# Nanobody replacements against an Ilumatobacter DUF721 protein

The target is the DUF721 domain-containing protein from Ilumatobacter: MDDPVPITRSLDNIMKSLRGTDRIQVGGLFSKWDDAVGAQISAHVKPIKLDKGTLLVEADEAAWATQVKFLSDTIISRLHDVARVDIDRVEVRVKSARRGR

The starting nanobody, numbered sequentially along its chain: DVQLVESGGGLVQPGGSLRLSCAASGFTFSRNLMSWFRQAPGKEREFIGAIELSGRSAYYAVSEKGRFTISRDNSKNTLYLQMNSLRPEDTAVYYCAAGLVVSPGNDFSNVDYWGQGTLVTVSS

The two are predicted to dock like this:
């Protein structure tokens, strides 16, 4: 019962509500993330949201979060060149492993 | 036509210092992550470190233990490696590289361009 057409229309409606530049940037970022950051980063780090020029990503381990912090300017540059997305800053969080223990 | 040309290698005594240069052309140097690698005889190519686009931040492999410093001059399209307190085990061909380098997992498959290498020999 999951109909891709309604999902496509919902995303399309959201994109229409954005300014043209913002719409293009959001679409480019999600579709080109793997190409911009390469297979290793994309397997361990996922884009979560873009808000006011800040891209929040989530790393599956602390070592990958450290790598992303070092690579922030490189990621920004590659998102511009590969995905045609202009962002100001990358913020990274580590996915919670579990509570306690 | 992309070129990365290392220079400054040579023979140096243990405890000495050496500065390597890598002249880049044919691509936008200032928009690329730059890295140094080395390959000792009979060993696999080894990551030394990488430097961010602006040159303000560098990441080093633990094995170099603070003896090496990477810098860049974007106005000259040149990458540098300052090597101090050199040891015989530092003898290797040193390569510069341009492209995305991810040290967790030792995946360097996204390096776009490699230099030809410059030989450093550390010997009495």
């Amino acid at each position: 019962m999951d109909d891709p057409v309604p999902i496509t229309r919902s995303l399309d409606n959201i994109m229409k509500s954005l300014r043209g530049t913002d719409r293009i940037q959001v679409g480019g970022l999600f579709s080109k993330w793997d190409d911009a950051v390469g297979a290793q980063i994309s397997a361990h780090v996922k884009p979560i949201k873009l808000d006011k020029g800040t891209l929040l990503v989530e790393a599956d381990e602390a070592a990958w979060a450290t790598q992303v912090k070092f690579l922030s300017d490189t990621i920004i540059s590659r998102l511009h060149d590969v995905a045609r997305v202009d962002i100001d800053r990358v913020e990274v969080r580590v996915k919670s492993a579990r509570r306690g223990r | 036509d992309v070129q990365l040309v290392e220079s400054g290698g040579g023979l140096v005594q243990p405890g000495g210092s050496l500065r390597l240069s890598c002249a880049a052309s044919g691509f936008t140097f200032s928009r690329n992550l730059m890295s140094w690698f080395r390959q000792a005889p009979g060993k696999e190519r080894e990551f030394i470190g990488a430097i961010e686009l602006s040159g303000r931040s560098a990441y080093y492999a633990v094995s170099e233990k603070g003896r090496f410093t990477i810098s860049r001059d974007n106005s000259k399209n040149t990458l540098y490696l300052q090597m101090n307190s050199l040891r015989p085990e530092d003898t290797a061909v040193y390569y510069c590289a341009a492209g995305l380098v991810v040290s967790p997992g030792n995946d360097f498959s996204n390096v776009d361009y490699w230099g030809q290498g410059t030989l450093v020999t550390v010997s009495s």

All structures and binding effects here are computed, and would need confirming by experiment.

## CDR3 and the neighboring loops

Step 1 makes two CDR3 replacements, V101F and V102M. Binder Val101 only grazes target Gln67 and Leu71, while Val102 rests against target Ile41 and Trp64. In this mutant, predicted binding is diminished. No reliable bound structure emerges, so crowding by the larger side chains is only a guess. The starting design remains the current lead.

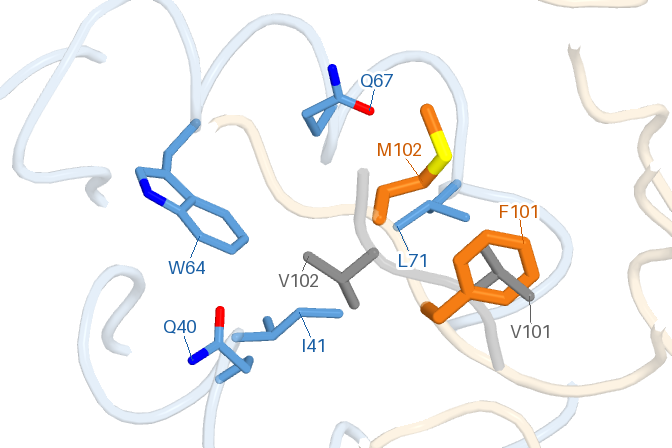
V101F and V102M near target Ile41, Trp64, Gln67 and Leu71, with old side chains gray, new ones orange and target residues blue. These views use one predicted model apiece and draw its polar contacts as dashes; the text goes by what most predictions agree on, which may be fewer bonds.

Step 2 combines R31N in CDR1 with A58L in CDR2. Arg31 forms a salt bridge with target Asp81, and Ala58 brushes target Phe70. Applied to this binder, the pair is predicted to be detrimental, and it is dropped. The new contacts are uncertain. Neutral asparagine cannot keep a salt bridge, but the added bulk at 58 could also be responsible.

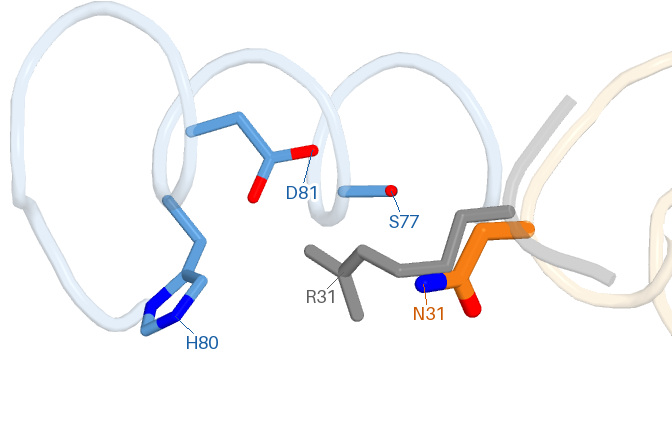
R31N beside target Ser77, His80 and Asp81.

Step 3 tries L33I and S103D. Leu33 lies against target Phe70 and Leu71, while Ser103 hydrogen-bonds to target Gln67 through both backbone and side chain. The combination appears to impair modelled binding severely and is set aside. The complex is too uncertain to read, though altered packing at 33 and a new charge beside target Gln67 are both plausible costs.

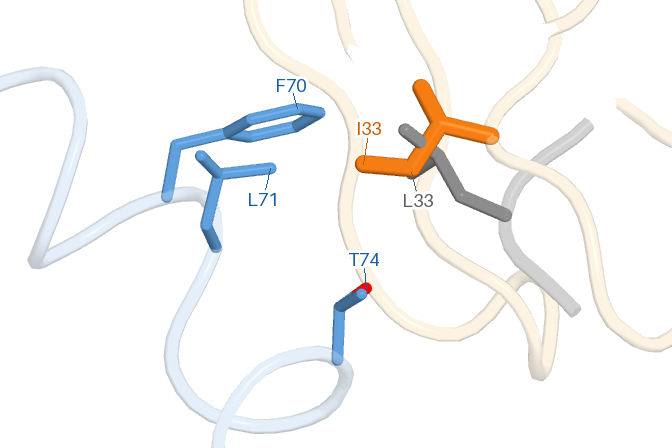
L33I among target Phe70, Leu71 and Thr74.

## CDR3 along the target's helices

Step 4 brings in P104L and N110L. Pro104 sits against target Trp64 and Gln67, and Asn110 hardly reaches target Gly38 and Ala39. Introducing both increases predicted affinity, and this variant becomes the current lead.

Leu104 now contacts target Ala63 and Trp64, with a backbone hydrogen bond to Gln67, and Leu110 meets target Val37 and Arg78. Binder Leu100 gains target Thr74. Meanwhile, the Arg31 salt bridge disappears, Glu52 stops packing against target Asp73, and Leu53 leaves target Thr74. Added nonpolar contact probably outweighs these losses, though neither leucine can take sole credit.

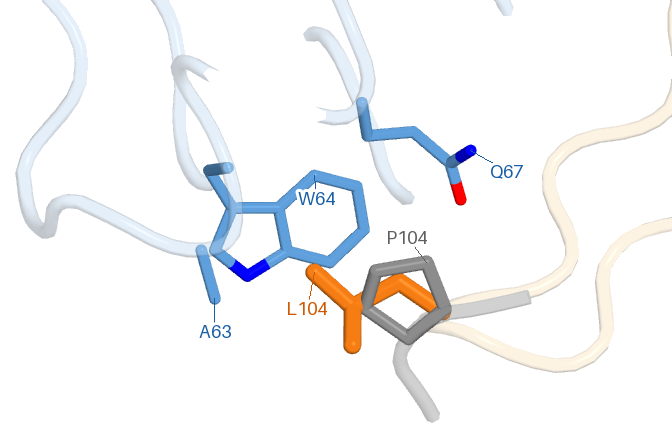
P104L next to target Ala63, Trp64 and Gln67.

Step 5 applies L100V and L110I. Leu100 nestles among target Val37, Leu71, Thr74 and Arg78, and Leu110 shares the Val37 and Arg78 contacts. Here the pair sharply lowers predicted binding, so both leucines stay. No dependable complex results. Both new side chains branch next to the backbone, which may deny them leucine's reach.

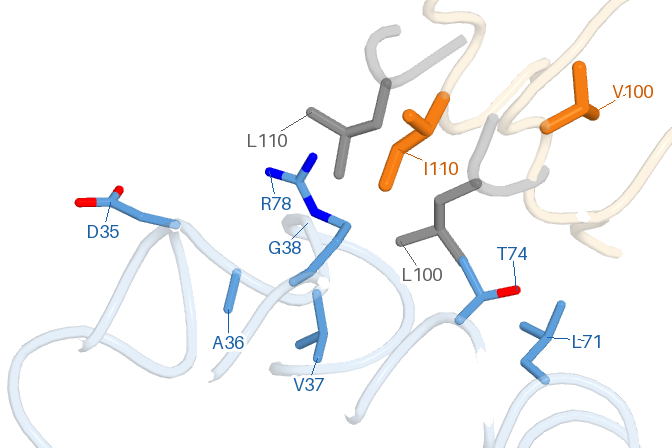
L100V and L110I, overlaid on the earlier design's pose, near target Val37, Leu71, Thr74 and Arg78.

Step 6 is D107G alone, removing a side chain that leans on target Gln40. The mutant's computed binding is greatly diminished, and Asp107 is kept. Gly107 scarcely meets that glutamine, and the interface shifts: Leu33 loses target Leu71, Ala50 loses target Phe70, and Leu104 loses its hydrogen bond. Leu33 and Leu53 pick up target Thr74, and Arg31 gains a backbone hydrogen bond to target Ser77. Besides giving up a contact, glycine may loosen CDR3.

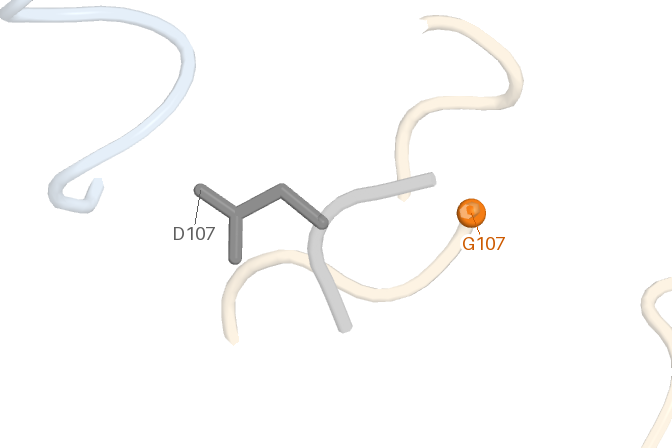
D107G, with the old binder overlaid on the new pose.

Step 7 pairs V101P with D107L. Val101 lightly touches target Leu71, and Asp107 contacts target Gln40. Applied to the current lead, these are predicted to be highly detrimental, and neither is kept. The binder cannot be placed reliably. Proline may distort the loop, or leucine may be a poor substitute for a short polar side chain.

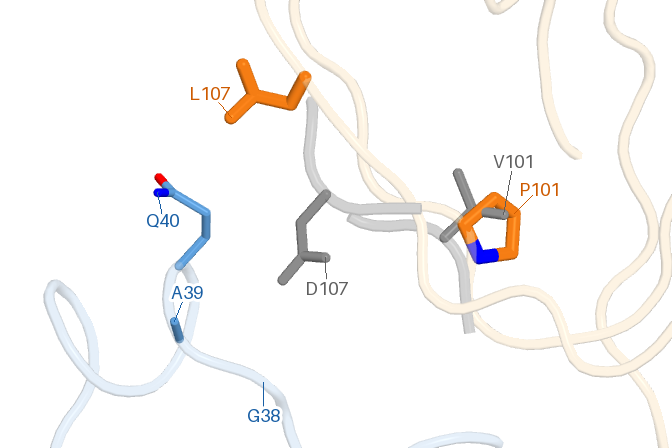
V101P and D107L, overlaid on the earlier pose, with target Gly38, Ala39 and Gln40.

## CDR2 and the nonpolar contacts of CDR3

Step 8 makes L53Y, where Leu53 rests on target Asp73. The replacement appears to have essentially no effect on predicted binding, so the current lead stands. Tyr53 keeps the same contact, while Leu33 loses target Leu71. The ring seems to be accommodated without finding a new partner.

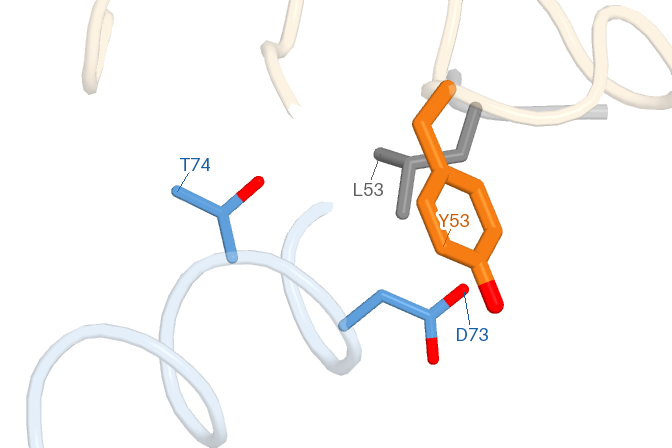
L53Y beside target Asp73 and Thr74.

Step 9 combines L100V with L104W. Leu100 contacts target Val37, Leu71, Thr74 and Arg78, while Leu104 engages target Ala63, Trp64 and Gln67. Introducing the pair greatly decreases expected affinity, and it is discarded without a trustworthy structure. L100V also features in step 5, which casts suspicion on the shorter valine, but tryptophan could simply be too large.

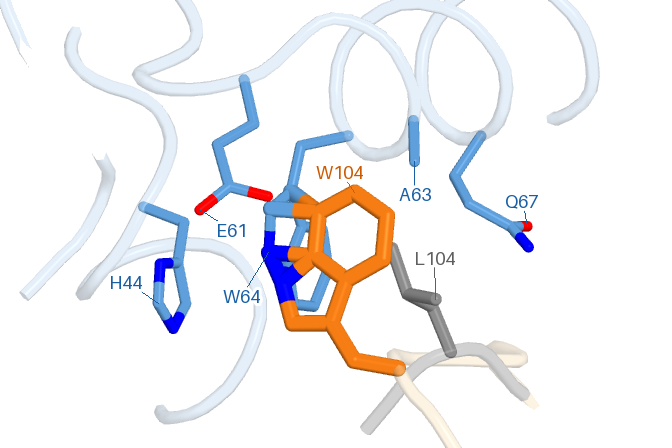
L104W with target His44, Glu61, Ala63, Trp64 and Gln67.

Step 10 tests A50F and L110M. Ala50 sits against target Phe70, and Leu110 against target Val37 and Arg78. Here computed binding falls steeply, leaving the current lead in place. The bound arrangement is unclear. A phenyl ring may not fit where a methyl group already reaches the target, although methionine's share is unknown.

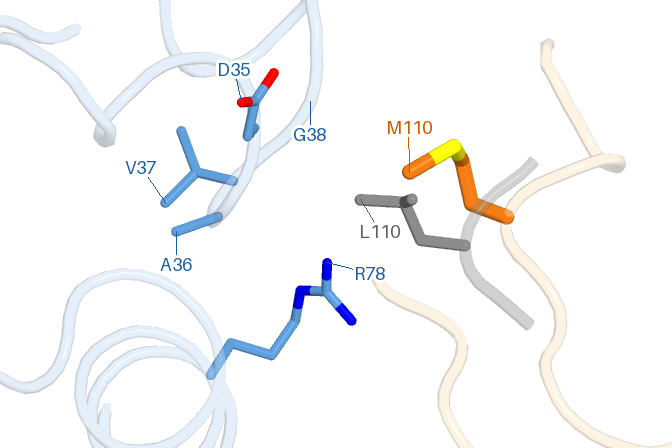
L110M, overlaid on the earlier pose, near target Val37 and Arg78.

Step 11 makes V102I and L104P, the latter restoring the starting proline. Val102 touches target Ile41 and Trp64, and Leu104 touches target Ala63, Trp64 and Gln67. This mutant's predicted binding is strongly diminished, and it is dropped. Its contacts cannot be assigned. Proline may undo part of step 4, and isoleucine may crowd target Trp64.

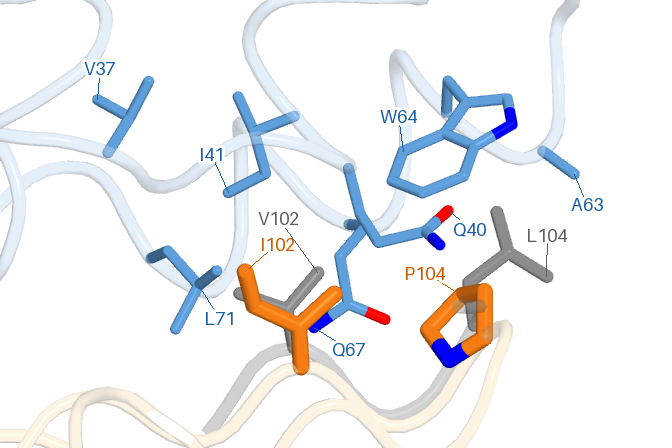
V102I and L104P around target Ile41, Ala63, Trp64 and Gln67.

## Around target Phe70 and Leu71

Step 12 takes L33I by itself, changing the residue that lies across target Phe70 and Leu71. It appears to impair modelled binding severely, so Leu33 stays. No convincing complex forms. Since the two residues are isomers, shape probably matters more than hydrophobicity here. This replacement could account for step 3, leaving the effect of S103D open.

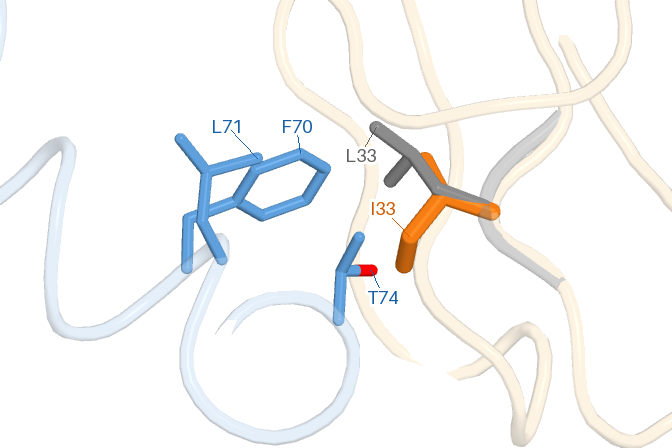
L33I, overlaid on the earlier pose, with target Phe70, Leu71 and Thr74.

Step 13 tries L33P at the same contact with target Phe70 and Leu71. Introducing proline decreases predicted affinity, though less than isoleucine does, and it is not kept. Pro33 contacts target Thr74 instead, Arg31 regains its salt bridge to target Asp81, and Val102 picks up target Gln67. These gains apparently cannot replace leucine's fit on the hydrophobic pair.

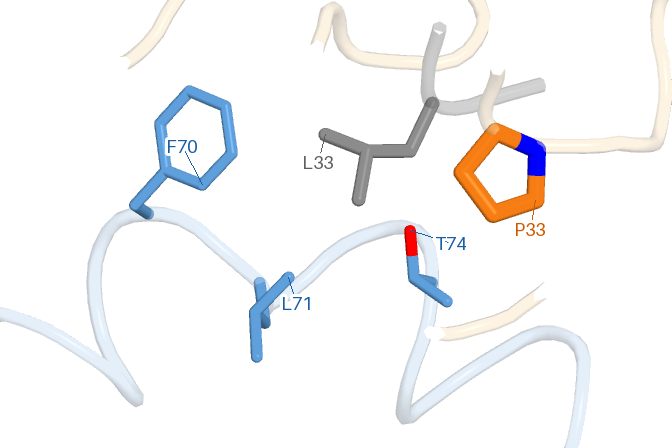
L33P near target Phe70, Leu71 and Thr74.

Step 14 combines A50L and L100P. Ala50 meets target Phe70, and Leu100 spans target Val37, Leu71, Thr74 and Arg78. Here predicted binding drops sharply, and the current lead is unchanged. Without a credible structure, crowding at 50, lost packing at 100 and a kinked CDR3 all remain possible.

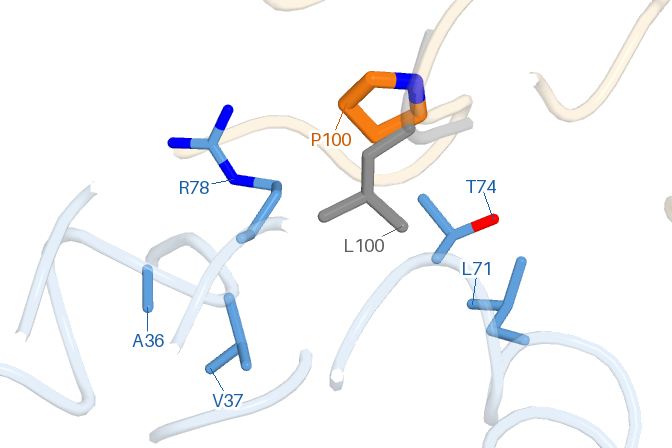
L100P, overlaid on the earlier pose, among target Val37, Leu71, Thr74 and Arg78.

## Near target Trp64 and Asp73

Step 15 is L104I. Leu104 lies against target Ala63 and Trp64 and makes a backbone hydrogen bond to Gln67. In the mutant, computed binding is diminished, so leucine is retained. Ile104 keeps all these interactions and adds packing against target Gln67, so the contacts do not explain the result.

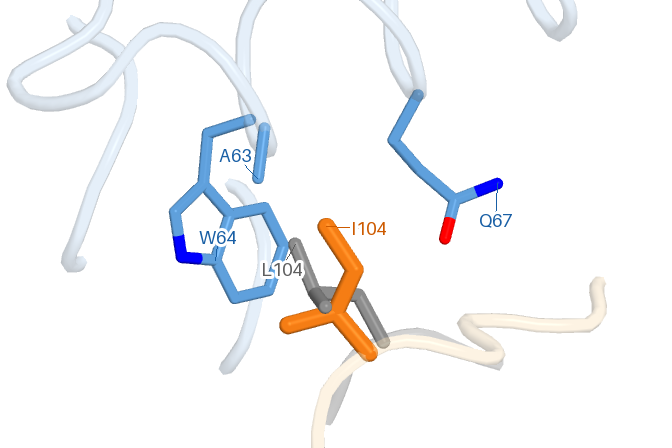
L104I beside target Ala63, Trp64 and Gln67.

Step 16 makes E52N in CDR2. Glu52 rests on target Phe70, and in the starting design it also lies close to the like-charged target Asp73. Applied to this binder, E52N is predicted to be highly beneficial, and the variant becomes the current lead.

Asn52 only skims target Phe70 and Asp73. However, Leu53 regains target Thr74 and Tyr59 gains target Gln67, while Leu110 loses target Arg78. A shorter, neutral side chain probably relieves charge repulsion and lets its neighbors settle against the helix.

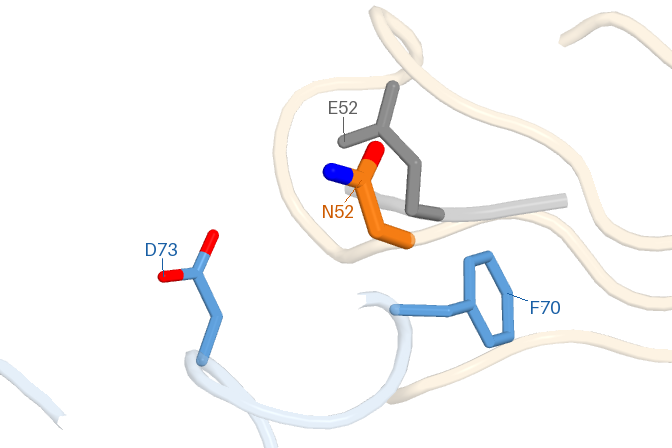
E52N next to target Phe70 and Asp73.

## The interface as a whole

The best design overall carries E52N, P104L and N110L. Its interface is modelled with confidence, and it is predicted to bind far better than the start.

Its sequence: DVQLVESGGGLVQPGGSLRLSCAASGFTFSRNLMSWFRQAPGKEREFIGAINLSGRSAYYAVSEKGRFTISRDNSKNTLYLQMNSLRPEDTAVYYCAAGLVVSLGNDFSLVDYWGQGTLVTVSS

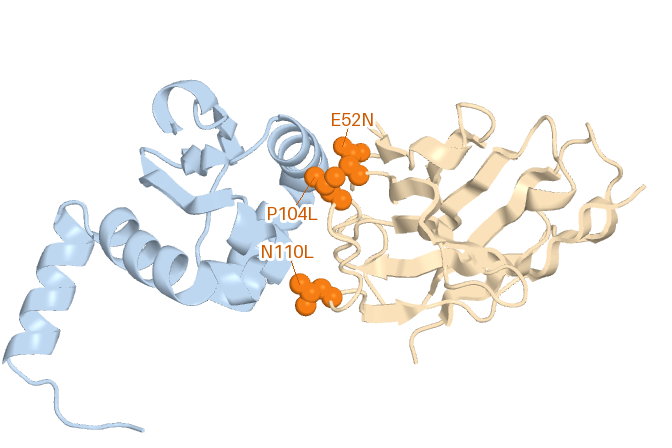
The final complex, with the target pale blue, the binder pale orange and side chains that differ from the start as orange spheres.

The predictions favor closely fitted nonpolar side chains on this target's helices. Binder Leu33 covers target Phe70, Leu71 and Thr74, with small Ala50 also against Phe70. Leu100 reaches from target Val37 to Arg78, and Val102 and Leu104 share target Trp64. Leucine is favored at 110 too, although it is never tested alone.

On the polar side, binder Tyr59 and Ser103 hydrogen-bond to target Gln67, and Asp107 rests on target Gln40. Near target Asp73, position 52 does better with neutral asparagine than with glutamate, while 53 accepts leucine or tyrosine.

The predictions argue most directly against isoleucine at 33 or 104, proline at 33 and glycine at 107. Enlarging Ala50 or Val102 and shortening Leu100 also look unfavorable, but that evidence comes only from paired replacements.